# Questions on a Nanobody Against Nucleoid-Associated Protein SAMN05421540_103162

The target is nucleoid-associated protein SAMN05421540_103162 from Psychroflexus; the binder is a nanobody, numbered sequentially along its chain.

Target sequence: MFGDMMGMMSKLKEAQQKVEETKKRLDTVTLSEQSNDGLLKVTITANREIKSLDIDDELFEDKEQLEDYLILTLNKAIQKATEVNEAEISAVAKDGMPDIPGLTS

Starting nanobody: QVQLVESGGGLVQAGGSLRLSCAASGSISSIRRMGWYRQAPGKQRELVATISSDGTTNYADSVKGRFTISRDNAKNTVYLQMNSLKPEDTAVYYCRHTIDIGGSLSLYWGQGTQVTVSS

This is the structural model for those sequences.
């Protein structure tokens, strides 16, 4: 009885450590997103840190156009990063999770 | 797949009027912005007028009060009414549209139409 609980607590600690290690690793995972025409390109981390913008000179001719490109492309990049982040963390958490009734979801 | 075709350019005396049209064709889901640009020989291309999907307009200072941009969304067509034309308005006029396809944007240009204003 105590040995089962101690083994379960050790597994939970191990899973939590793997999640924290994964969160730090995701700082170095980069993703790319761009507009259909490639005039705006974004590099973002899986922790949603924007690393670079590559903006074609043509987009500077109309300020409102540049703003539209930025909003749409950055939001797509953030969504893509969020999907990767959540999938990576969820996979690691489930892999290490012991069978504890009611601990799901 | 998207083509923009300008029309309505030509030669006109100073003080006269012209109306430019630009019809968009092809696979178009929505046009976010329509605009007119112009380039005179030896000069940089400049924005003349834009119109957003909500009807908001913007004009270069040099044409305010003389030019009017409008759009017909049913025909995917933008117009530029050019009144009180001056020799300084002589240029090739280009239409440009910002088109949204699946939440992503692309710029499309027409081939240009010549406007010549004689003194």
């Amino acid at each position: 009885m105590f040995g089962d609980m101690m083994g379960m607590m050790s597994k939970l600690k191990e899973a939590q450590q793997k999640v924290e290690e994964t969160k730090k690793r995701l700082d170095t995972v980069t993703l790319s997103e761009q507009s259909n025409d490639g005039l705006l390109k974004v590099t973002i981390t899986a922790n949603r840190e924007i690393k670079s913008l590559d903006i074609d000179d043509e987009l500077f001719e109309d300020k409102e156009q540049l703003e539209d490109y930025l909003i749409l492309t950055l939001n797509k990049a953030i969504q893509k990063a969020t999907e990767v982040n959540e999938a990576e963390i969820s996979a690691v958490a489930k892999d290490g999770m012991p069978d504890i009734p009611g601990l799901t979801s | 797949q998207v083509q923009l075709v300008e029309s309505g350019g030509g030669l006109v005396q100073a003080g006269g009027s012209l109306r430019l049209s630009c019809a968009a064709s092809g696979s178009i889901s929505s046009i976010r912005r329509m605009g007119w640009y112009r380039q005179a020989p030896g000069k940089q291309r400049e924005l003349v007028a834009t119109i957003s999907s909500d009807g908001t307009t913007n004009y270069a200072d040099s044409v305010k009060g003389r030019f009017t941009i409008s759009r017909d969304n049913a025909k995917n067509t933008v117009y530029l009414q050019m009144n009180s034309l001056k020799p300084e308005d002589t240029a090739v006029y280009y239409c440009r549209h910002t088109i949204d396809i699946g939440g992503s944007l692309s710029l499309y240009w027409g081939q240009g139409t010549q406007v010549t204003v004689s003194s």

Every structure and every verdict on binding here is computed; no laboratory measurement of affinity supports them.

## Leu105 to Ala

Q: Leu105 sits in CDR3 of the starting design. Is the Leu105 to Ala candidate a gain or a loss for binding?

A: Seemingly a loss, and a plain one, so the starting design stays the best so far. Leu105 shares backbone hydrogen bonding with the target's Asn36 and rests its side chain against the target's Asp68, Tyr69 and Leu72. With Ala, the model no longer settles on a trustworthy placement. Ala is smaller, so it probably covers less of Tyr69 and Leu72.

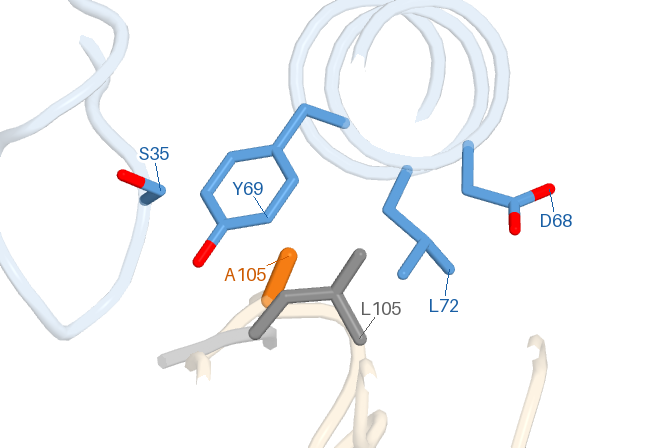
Leu105 to Ala, with the old side chain in gray, the new one in orange, and the target's Ser35, Asp68, Tyr69 and Leu72 in blue. Dashes in these pictures mark polar contacts in a single prediction; a bond that most other predictions lack is treated as absent in the text.

## Leu107 to Phe

Q: Leu107 is also in CDR3. Would you expect Leu107 to Phe to destabilise the binder–target complex?

A: Yes, the complex is likely destabilised, plainly so, and the edit is dropped. Leu107 makes backbone hydrogen bonds to the target's Asp37 and Tyr69, while its side chain lies against Leu39, Glu58, Gln65 and Tyr69. The Phe candidate has no dependable modelled pose to compare. A bulkier aromatic ring may simply fit this spot less well than Leu.

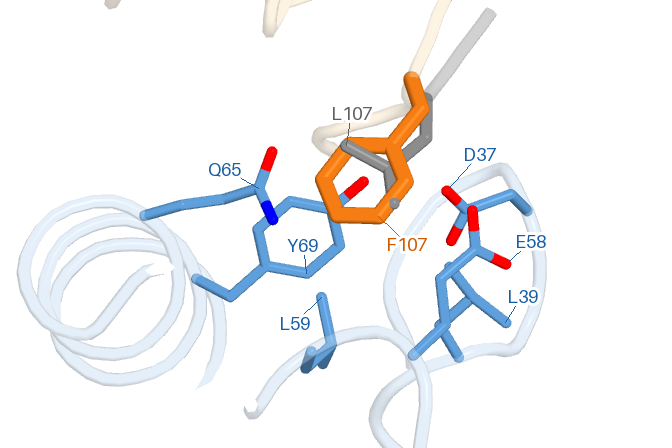
Leu107 to Phe beside the target's Asp37, Leu39, Glu58, Leu59, Gln65 and Tyr69.

## Arg33 to Leu with Ser106 to Met

Q: One edit is in CDR1, the other in CDR3. Does this candidate bind the target more tightly than the best design so far?

A: No, far less tightly by prediction, so neither edit is kept. Arg33 forms salt bridges with the target's Asp62 and Glu64 and lies against Glu64 and Gln65. Ser106 touches Asp37 and bonds to Tyr69 through its backbone. The model gives no reliable interface for the pair. Leu carries no charge to answer those acids, which may contribute, but the two edits are not separated.

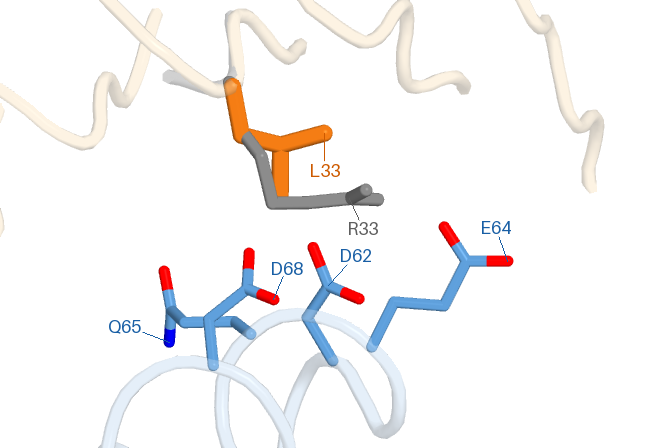
Arg33 to Leu, laid onto the earlier design's pose, near the target's Asp62, Glu64, Gln65 and Asp68.

## Ser52 to Asn with Leu105 to Gly

Q: Ser52 is in CDR2 and Leu105 in CDR3. Is this candidate a gain or a loss for binding?

A: Seemingly a loss, and a large one; the starting design remains the best so far. Ser52 only grazes the target's Glu64, whereas Leu105 holds Asn36 and covers Asp68, Tyr69 and Leu72. The new contacts cannot be read with confidence. Gly has no side chain to offer Tyr69 and Leu72, a likely handicap, though the share due to Asn52 is unknown.

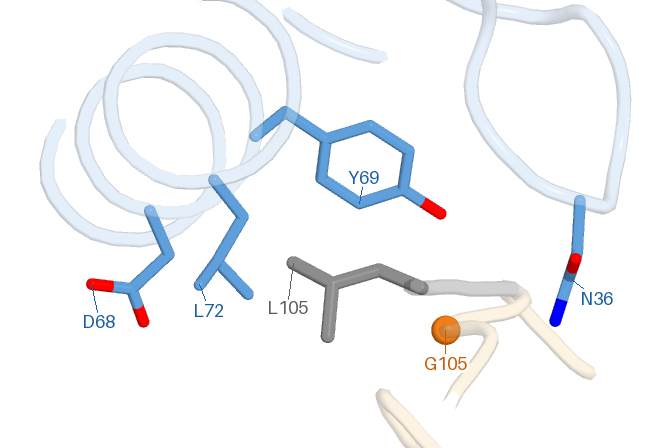
Leu105 to Gly, laid onto the earlier design's pose, near the target's Asn36, Asp68, Tyr69 and Leu72.

## Ile101 to Thr, Ser104 to Ala and Ser106 to Thr

Q: All three residues are in CDR3. Would you expect these edits to destabilise the binder–target complex?

A: No, the complex is likely stabilised, by a plain margin, and all three edits are carried forward. Ile101 was only near the target's Asn36, and Thr101 has no lasting contact. Ala104 still rests on Asn36 but loses the side-chain hydrogen bond Ser104 made to that residue's backbone. Thr106 gains a hydrogen bond to Asn36 and stays against Asp37, while the backbone bond to Tyr69 goes. Elsewhere, the binder's Tyr37 now bonds to the target's Asp62. With gains and losses mixed, no single edit can take the credit.

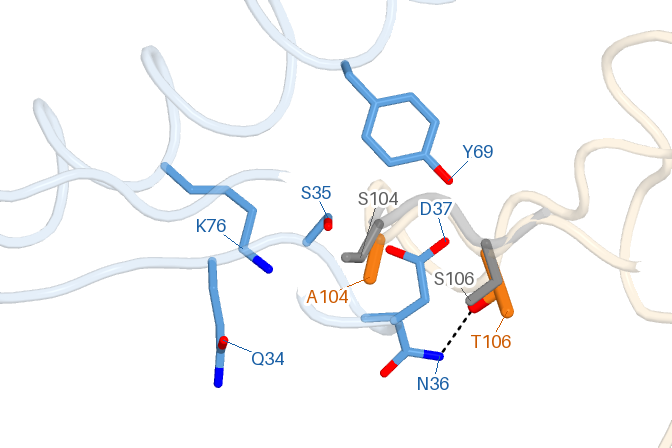
Ser106 to Thr and Ser104 to Ala near the target's Gln34, Ser35, Asn36, Asp37, Tyr69 and Lys76.

## Asp100 to Gly with Leu105 to Val

Q: Both edits fall in CDR3 of the new best design. Does this candidate bind the target more tightly than that design does?

A: No, it is predicted to bind far less tightly, and the best design so far is unchanged. Asp100 merely skirts the target's Leu72. Leu105 shares backbone hydrogen bonding with Asn36 and Asp37 and covers Asp68, Tyr69 and Leu72. The candidate's own pose is too uncertain to interpret. Val is greasy but smaller than Leu, so it may fill less of this patch; Gly100 could matter too.

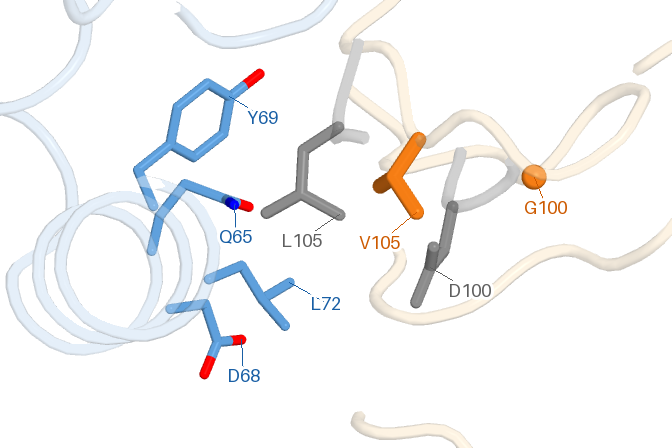
Leu105 to Val and Asp100 to Gly, laid onto the earlier design's pose, near the target's Gln65, Asp68, Tyr69 and Leu72.

## Thr98 to Ser, Ala104 to Tyr and Leu105 to Ser

Q: Here are three more CDR3 edits. Is this candidate a gain or a loss for binding?

A: Seemingly a loss, again a large one, and none of the edits is kept. Thr98 hydrogen-bonds to the target's Gln65, Ala104 rests on Asn36, and Leu105 spans Asp68, Tyr69 and Leu72. No firm interface is modelled afterwards. Replacing greasy Leu105 with small, polar Ser probably suits Tyr69 and Leu72 poorly, but the bulk of Tyr104 or the change at 98 could also be to blame.

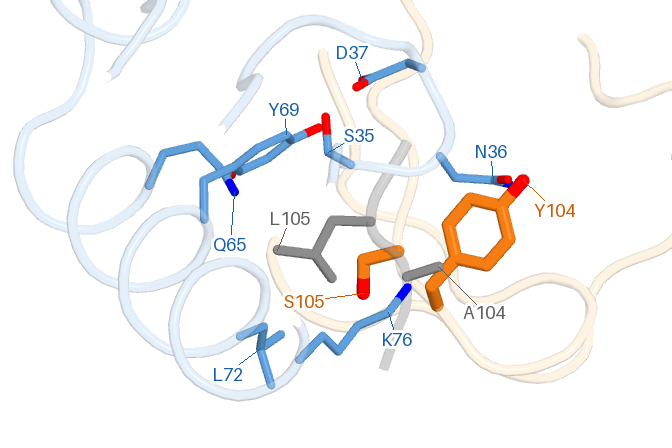
Leu105 to Ser and Ala104 to Tyr, laid onto the earlier design's pose, near the target's Ser35, Asn36, Asp37, Gln65, Tyr69, Leu72 and Lys76.

## Thr98 to Pro, Asp100 to Leu and Gly103 to Leu

Q: These edits also lie in CDR3. Would you expect them to destabilise the binder–target complex?

A: Yes, the complex is likely destabilised, and heavily; the best design so far stands. Thr98 hydrogen-bonds to the target's Gln65, Asp100 sits near Leu72, and Gly103 sits near Leu72 and Lys76. The predicted arrangement of the candidate is not dependable. Pro lacks the hydroxyl that Thr can offer Gln65, one possible reason, yet the three edits cannot be told apart.

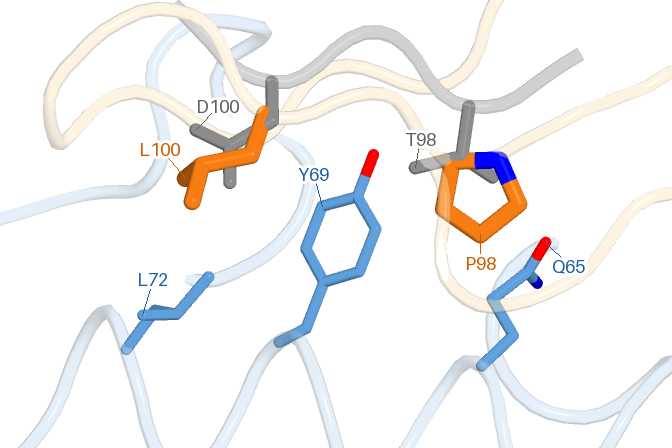
Thr98 to Pro and Asp100 to Leu near the target's Gln65, Tyr69 and Leu72.

## Arg33 to Gln, Arg96 to His and Thr106 to Tyr

Q: Arg33 is in CDR1; the other two are in CDR3. Does this candidate bind more tightly than the best design so far?

A: No, far less tightly, the model suggests, so the edits are discarded. Arg33 has a salt bridge with the target's Glu64, and Arg96 has salt bridges with Glu61 and Asp62. Thr106 bonds to Asn36 and touches Asp37. No replacement contacts can be trusted. Positive charge facing these acids is reduced, a plausible cause, but Tyr106 arrives at the same time.

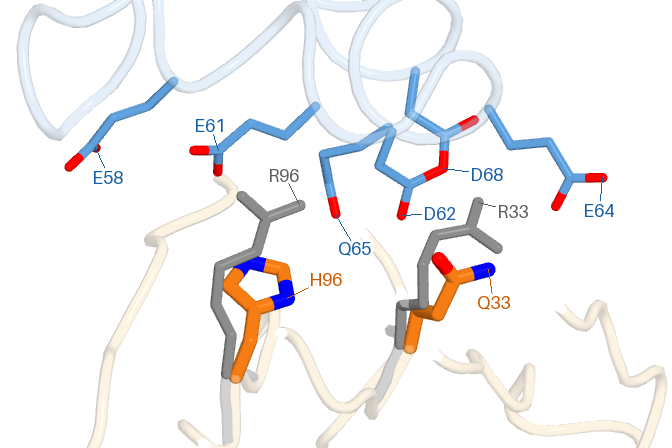
Arg33 to Gln and Arg96 to His, laid onto the earlier design's pose, near the target's Glu58, Glu61, Asp62, Glu64, Gln65 and Asp68.

## Arg32 to Asn with Thr106 to Ala

Q: One edit is in CDR1 and one in CDR3. Is this candidate a gain or a loss for binding?

A: Seemingly a gain, a plain one, and both edits are carried forward. Arg32 gives up its salt bridge with the target's Asp68, and Asn32 sits only lightly beside Gln65 and Asp68. Ala106 loses Thr106's hydrogen bond to Asn36 but rests on both Asn36 and Asp37. The backbones of Thr101 and Ala104 now bond to Asn36, while Arg45 loses a salt bridge with Glu58. These mixed changes don't settle why the pair does better, or which edit helps.

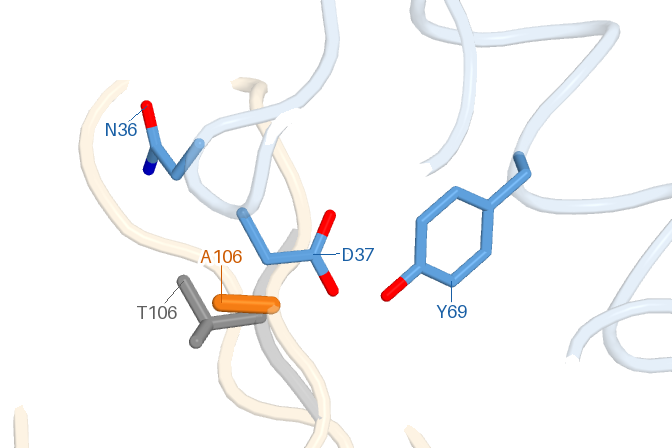
Thr106 to Ala near the target's Asn36, Asp37 and Tyr69.

## Gly103 to Asn

Q: This is a single CDR3 edit to the updated best design. Would you expect it to destabilise the binder–target complex?

A: Yes, the complex is likely destabilised, by a large margin, and Gly103 stays. Gly103 has only slight contact with the target's Leu72 and Lys76, and the position of Asn103 is not modelled reliably. So small a contact does not explain so large a predicted loss.

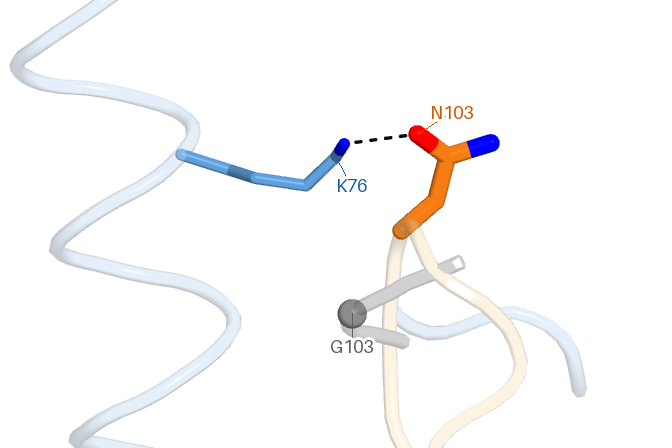
Gly103 to Asn near the target's Lys76.

## Ala104 to Thr with Ala106 to Thr

Q: Both CDR3 residues become Thr. Does this candidate bind more tightly than the best design so far?

A: No, just as tightly, by prediction, so the best design so far keeps both Ala residues. Thr104 swaps a backbone hydrogen bond to the target's Asn36 for a side-chain bond to that residue's backbone. Thr106 bonds to Asn36 and stays against Asp37. Arg45 regains its salt bridge with Glu58, but Thr101 loses its backbone bond to Asn36. The exchanges may roughly cancel.

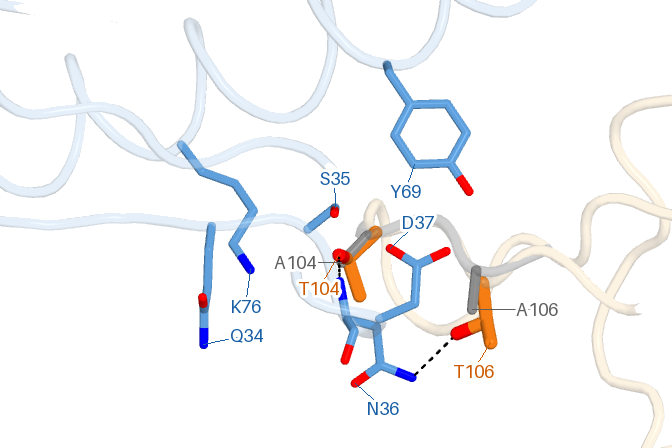
Ala104 to Thr and Ala106 to Thr near the target's Gln34, Ser35, Asn36, Asp37, Tyr69 and Lys76.

## Asp100 to Glu

Q: This edit in CDR3 is made alone. Is the candidate a gain or a loss for binding?

A: Seemingly a gain, a plain one, and Glu100 is carried forward. Asp100 and Glu100 both lie only at the edge of the target's Leu72. The acidic charge is kept on a longer side chain. Arg45 regains its salt bridge with Glu58, which may help, though nothing shows how the edit would bring that about.

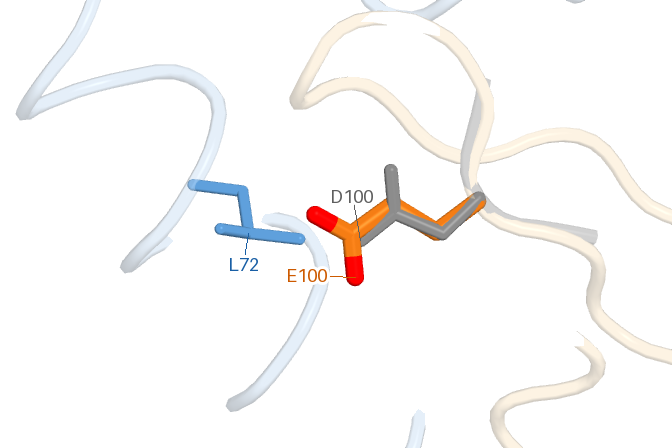
Asp100 to Glu near the target's Leu72.

## Leu105 to Ser with Leu107 to Tyr

Q: Two CDR3 Leu residues change together. Would you expect this to destabilise the binder–target complex?

A: Yes, the complex is likely destabilised, severely, and both Leu residues stay. Leu105 covers the target's Asp68, Tyr69 and Leu72, and Leu107 covers Leu39, Glu58, Gln65 and Tyr69; both also bond through their backbones. The candidate's placement is left unresolved. Both edits add polarity where greasy side chains meet the target, a likely drawback, but their effects are not separated.

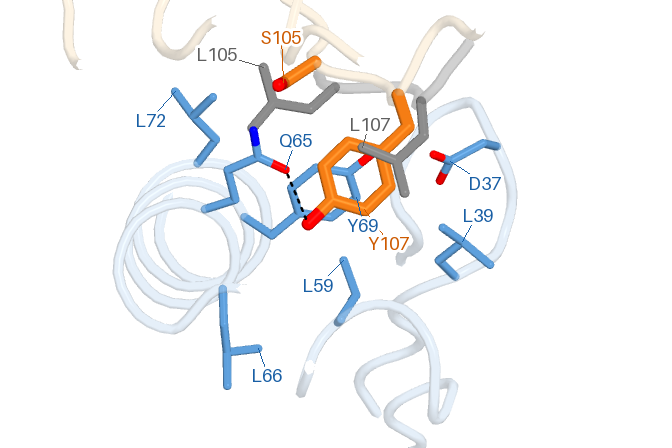
Leu107 to Tyr and Leu105 to Ser near the target's Asp37, Leu39, Leu59, Gln65, Leu66, Tyr69 and Leu72.

## Met34 to Gln with Gly103 to Asn

Q: Met34 is in CDR1 and Gly103 in CDR3. Does this candidate bind more tightly than the best design so far?

A: Yes, more tightly, by a plain predicted margin, and both edits are carried forward. Neither Met34 nor Gln34 keeps a contact with the target, and Asn103, like Gly103, only skims the target's Leu72 and Lys76. The contacts don't explain the gain. Asn103 alone fared far worse earlier, but that design had Asp100 as well as Met34, so its effect seems to depend on its surroundings.

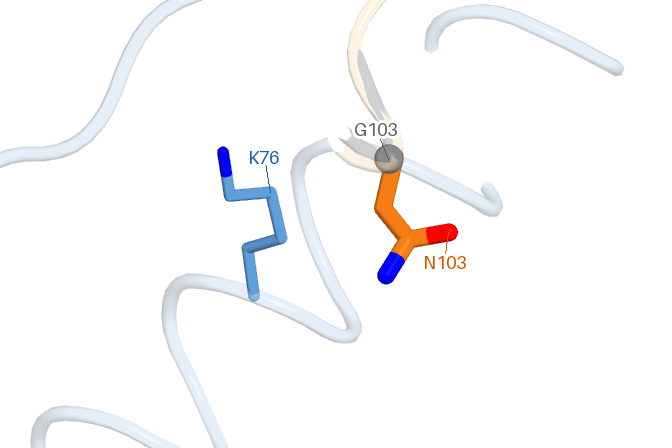
Gly103 to Asn near the target's Lys76.

## Leu105 to Pro

Q: CDR3 position 105 changes alone. Is this candidate a gain or a loss for binding?

A: Seemingly a loss, a plain one, so Leu105 remains. Pro105 keeps backbone hydrogen bonding with the target's Asn36 and touches Ser35, Tyr69 and Leu72, but no longer Asp68. Elsewhere, Asn32 loses a hydrogen bond to Asp68 and Arg96 a salt bridge with Asp62. Losing those polar links may account for part of the result.

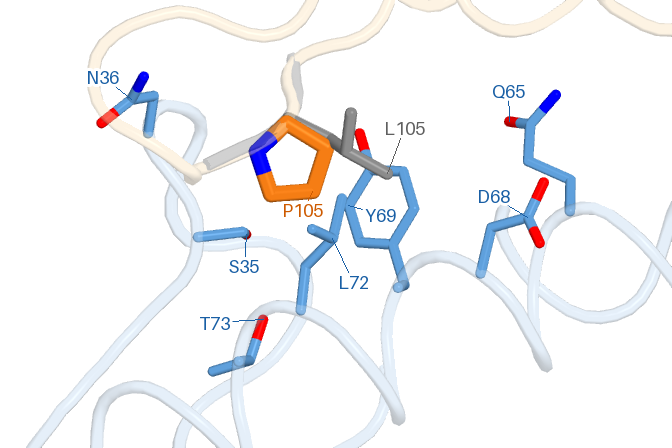
Leu105 to Pro near the target's Ser35, Asn36, Gln65, Asp68, Tyr69, Leu72 and Thr73.

## Thr98 to Tyr

Q: This CDR3 edit is also made alone. Would you expect it to destabilise the binder–target complex?

A: Yes, the complex is likely destabilised, by a large margin, and Thr98 stays. Thr98 hydrogen-bonds to the target's Gln65 and rests against it. For Tyr98 the model offers no settled contacts. Tyr also has a hydroxyl, so its much greater size is the likelier problem.

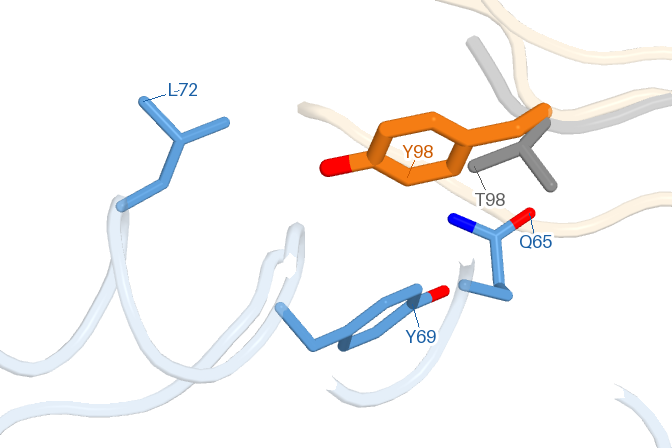
Thr98 to Tyr, laid onto the earlier design's pose, near the target's Gln65, Tyr69 and Leu72.

## Ala104 to Ser

Q: Ser returns to CDR3 position 104. Does this candidate bind more tightly than the best design so far?

A: No, just as tightly, as far as the model can tell, and Ala104 is kept. Ser104 retains the backbone bond to the target's Asn36 and adds side-chain hydrogen bonds to that same residue. Meanwhile Glu100 no longer rests on Leu72. That loss may offset the added bonds.

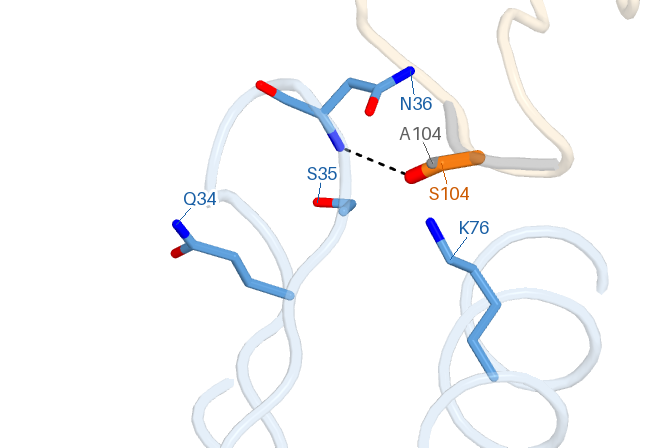
Ala104 to Ser near the target's Gln34, Ser35, Asn36 and Lys76.

## The overall best design

The overall best is the candidate that brought in Gln34 and Asn103. Compared with the start, it carries Asn32, Gln34, Glu100, Thr101, Asn103, Ala104 and Ala106, and is predicted to bind far better.

Final nanobody: QVQLVESGGGLVQAGGSLRLSCAASGSISSINRQGWYRQAPGKQRELVATISSDGTTNYADSVKGRFTISRDNAKNTVYLQMNSLKPEDTAVYYCRHTIETGNALALYWGQGTQVTVSS

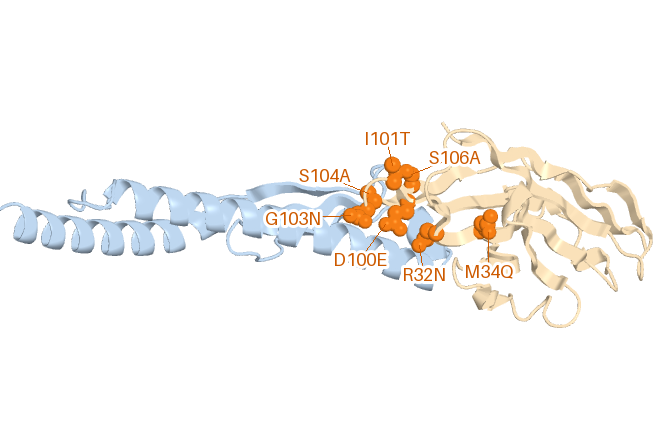
The whole final complex, with the target in pale blue, the binder in pale orange, and side chains that differ from the start as orange spheres.

## What this target wants from a binder

The predictions favor Leu at binder positions 105 and 107, where greasy side chains meet the target's Tyr69 and its neighbours. At 105, Ala and Pro each lose on their own, and Gly, Val and Ser appear only in losing combinations. At 107, Phe loses alone and Tyr loses in company.

Thr98 suits the target's Gln65: Tyr is strongly disfavored alone, while Ser and Pro fail only alongside other edits. Arg33 and Arg96 face the acidic Glu61, Asp62 and Glu64, so keeping their positive charge looks sensible, though neither was tested alone.

Near Asn36 and Asp37, small residues at 104 and 106 are favored. Ser104 does as well as Ala104, and so does Thr at both positions together; the larger Tyr104, Met106 and Tyr106 occur only in losing groups. At 100, Glu is favored over Asp, while Asn103 is best judged in its full sequence context. What the predictions advise against is trimming or polarising Leu105, enlarging Thr98, and assuming that one more hydrogen bond means tighter binding.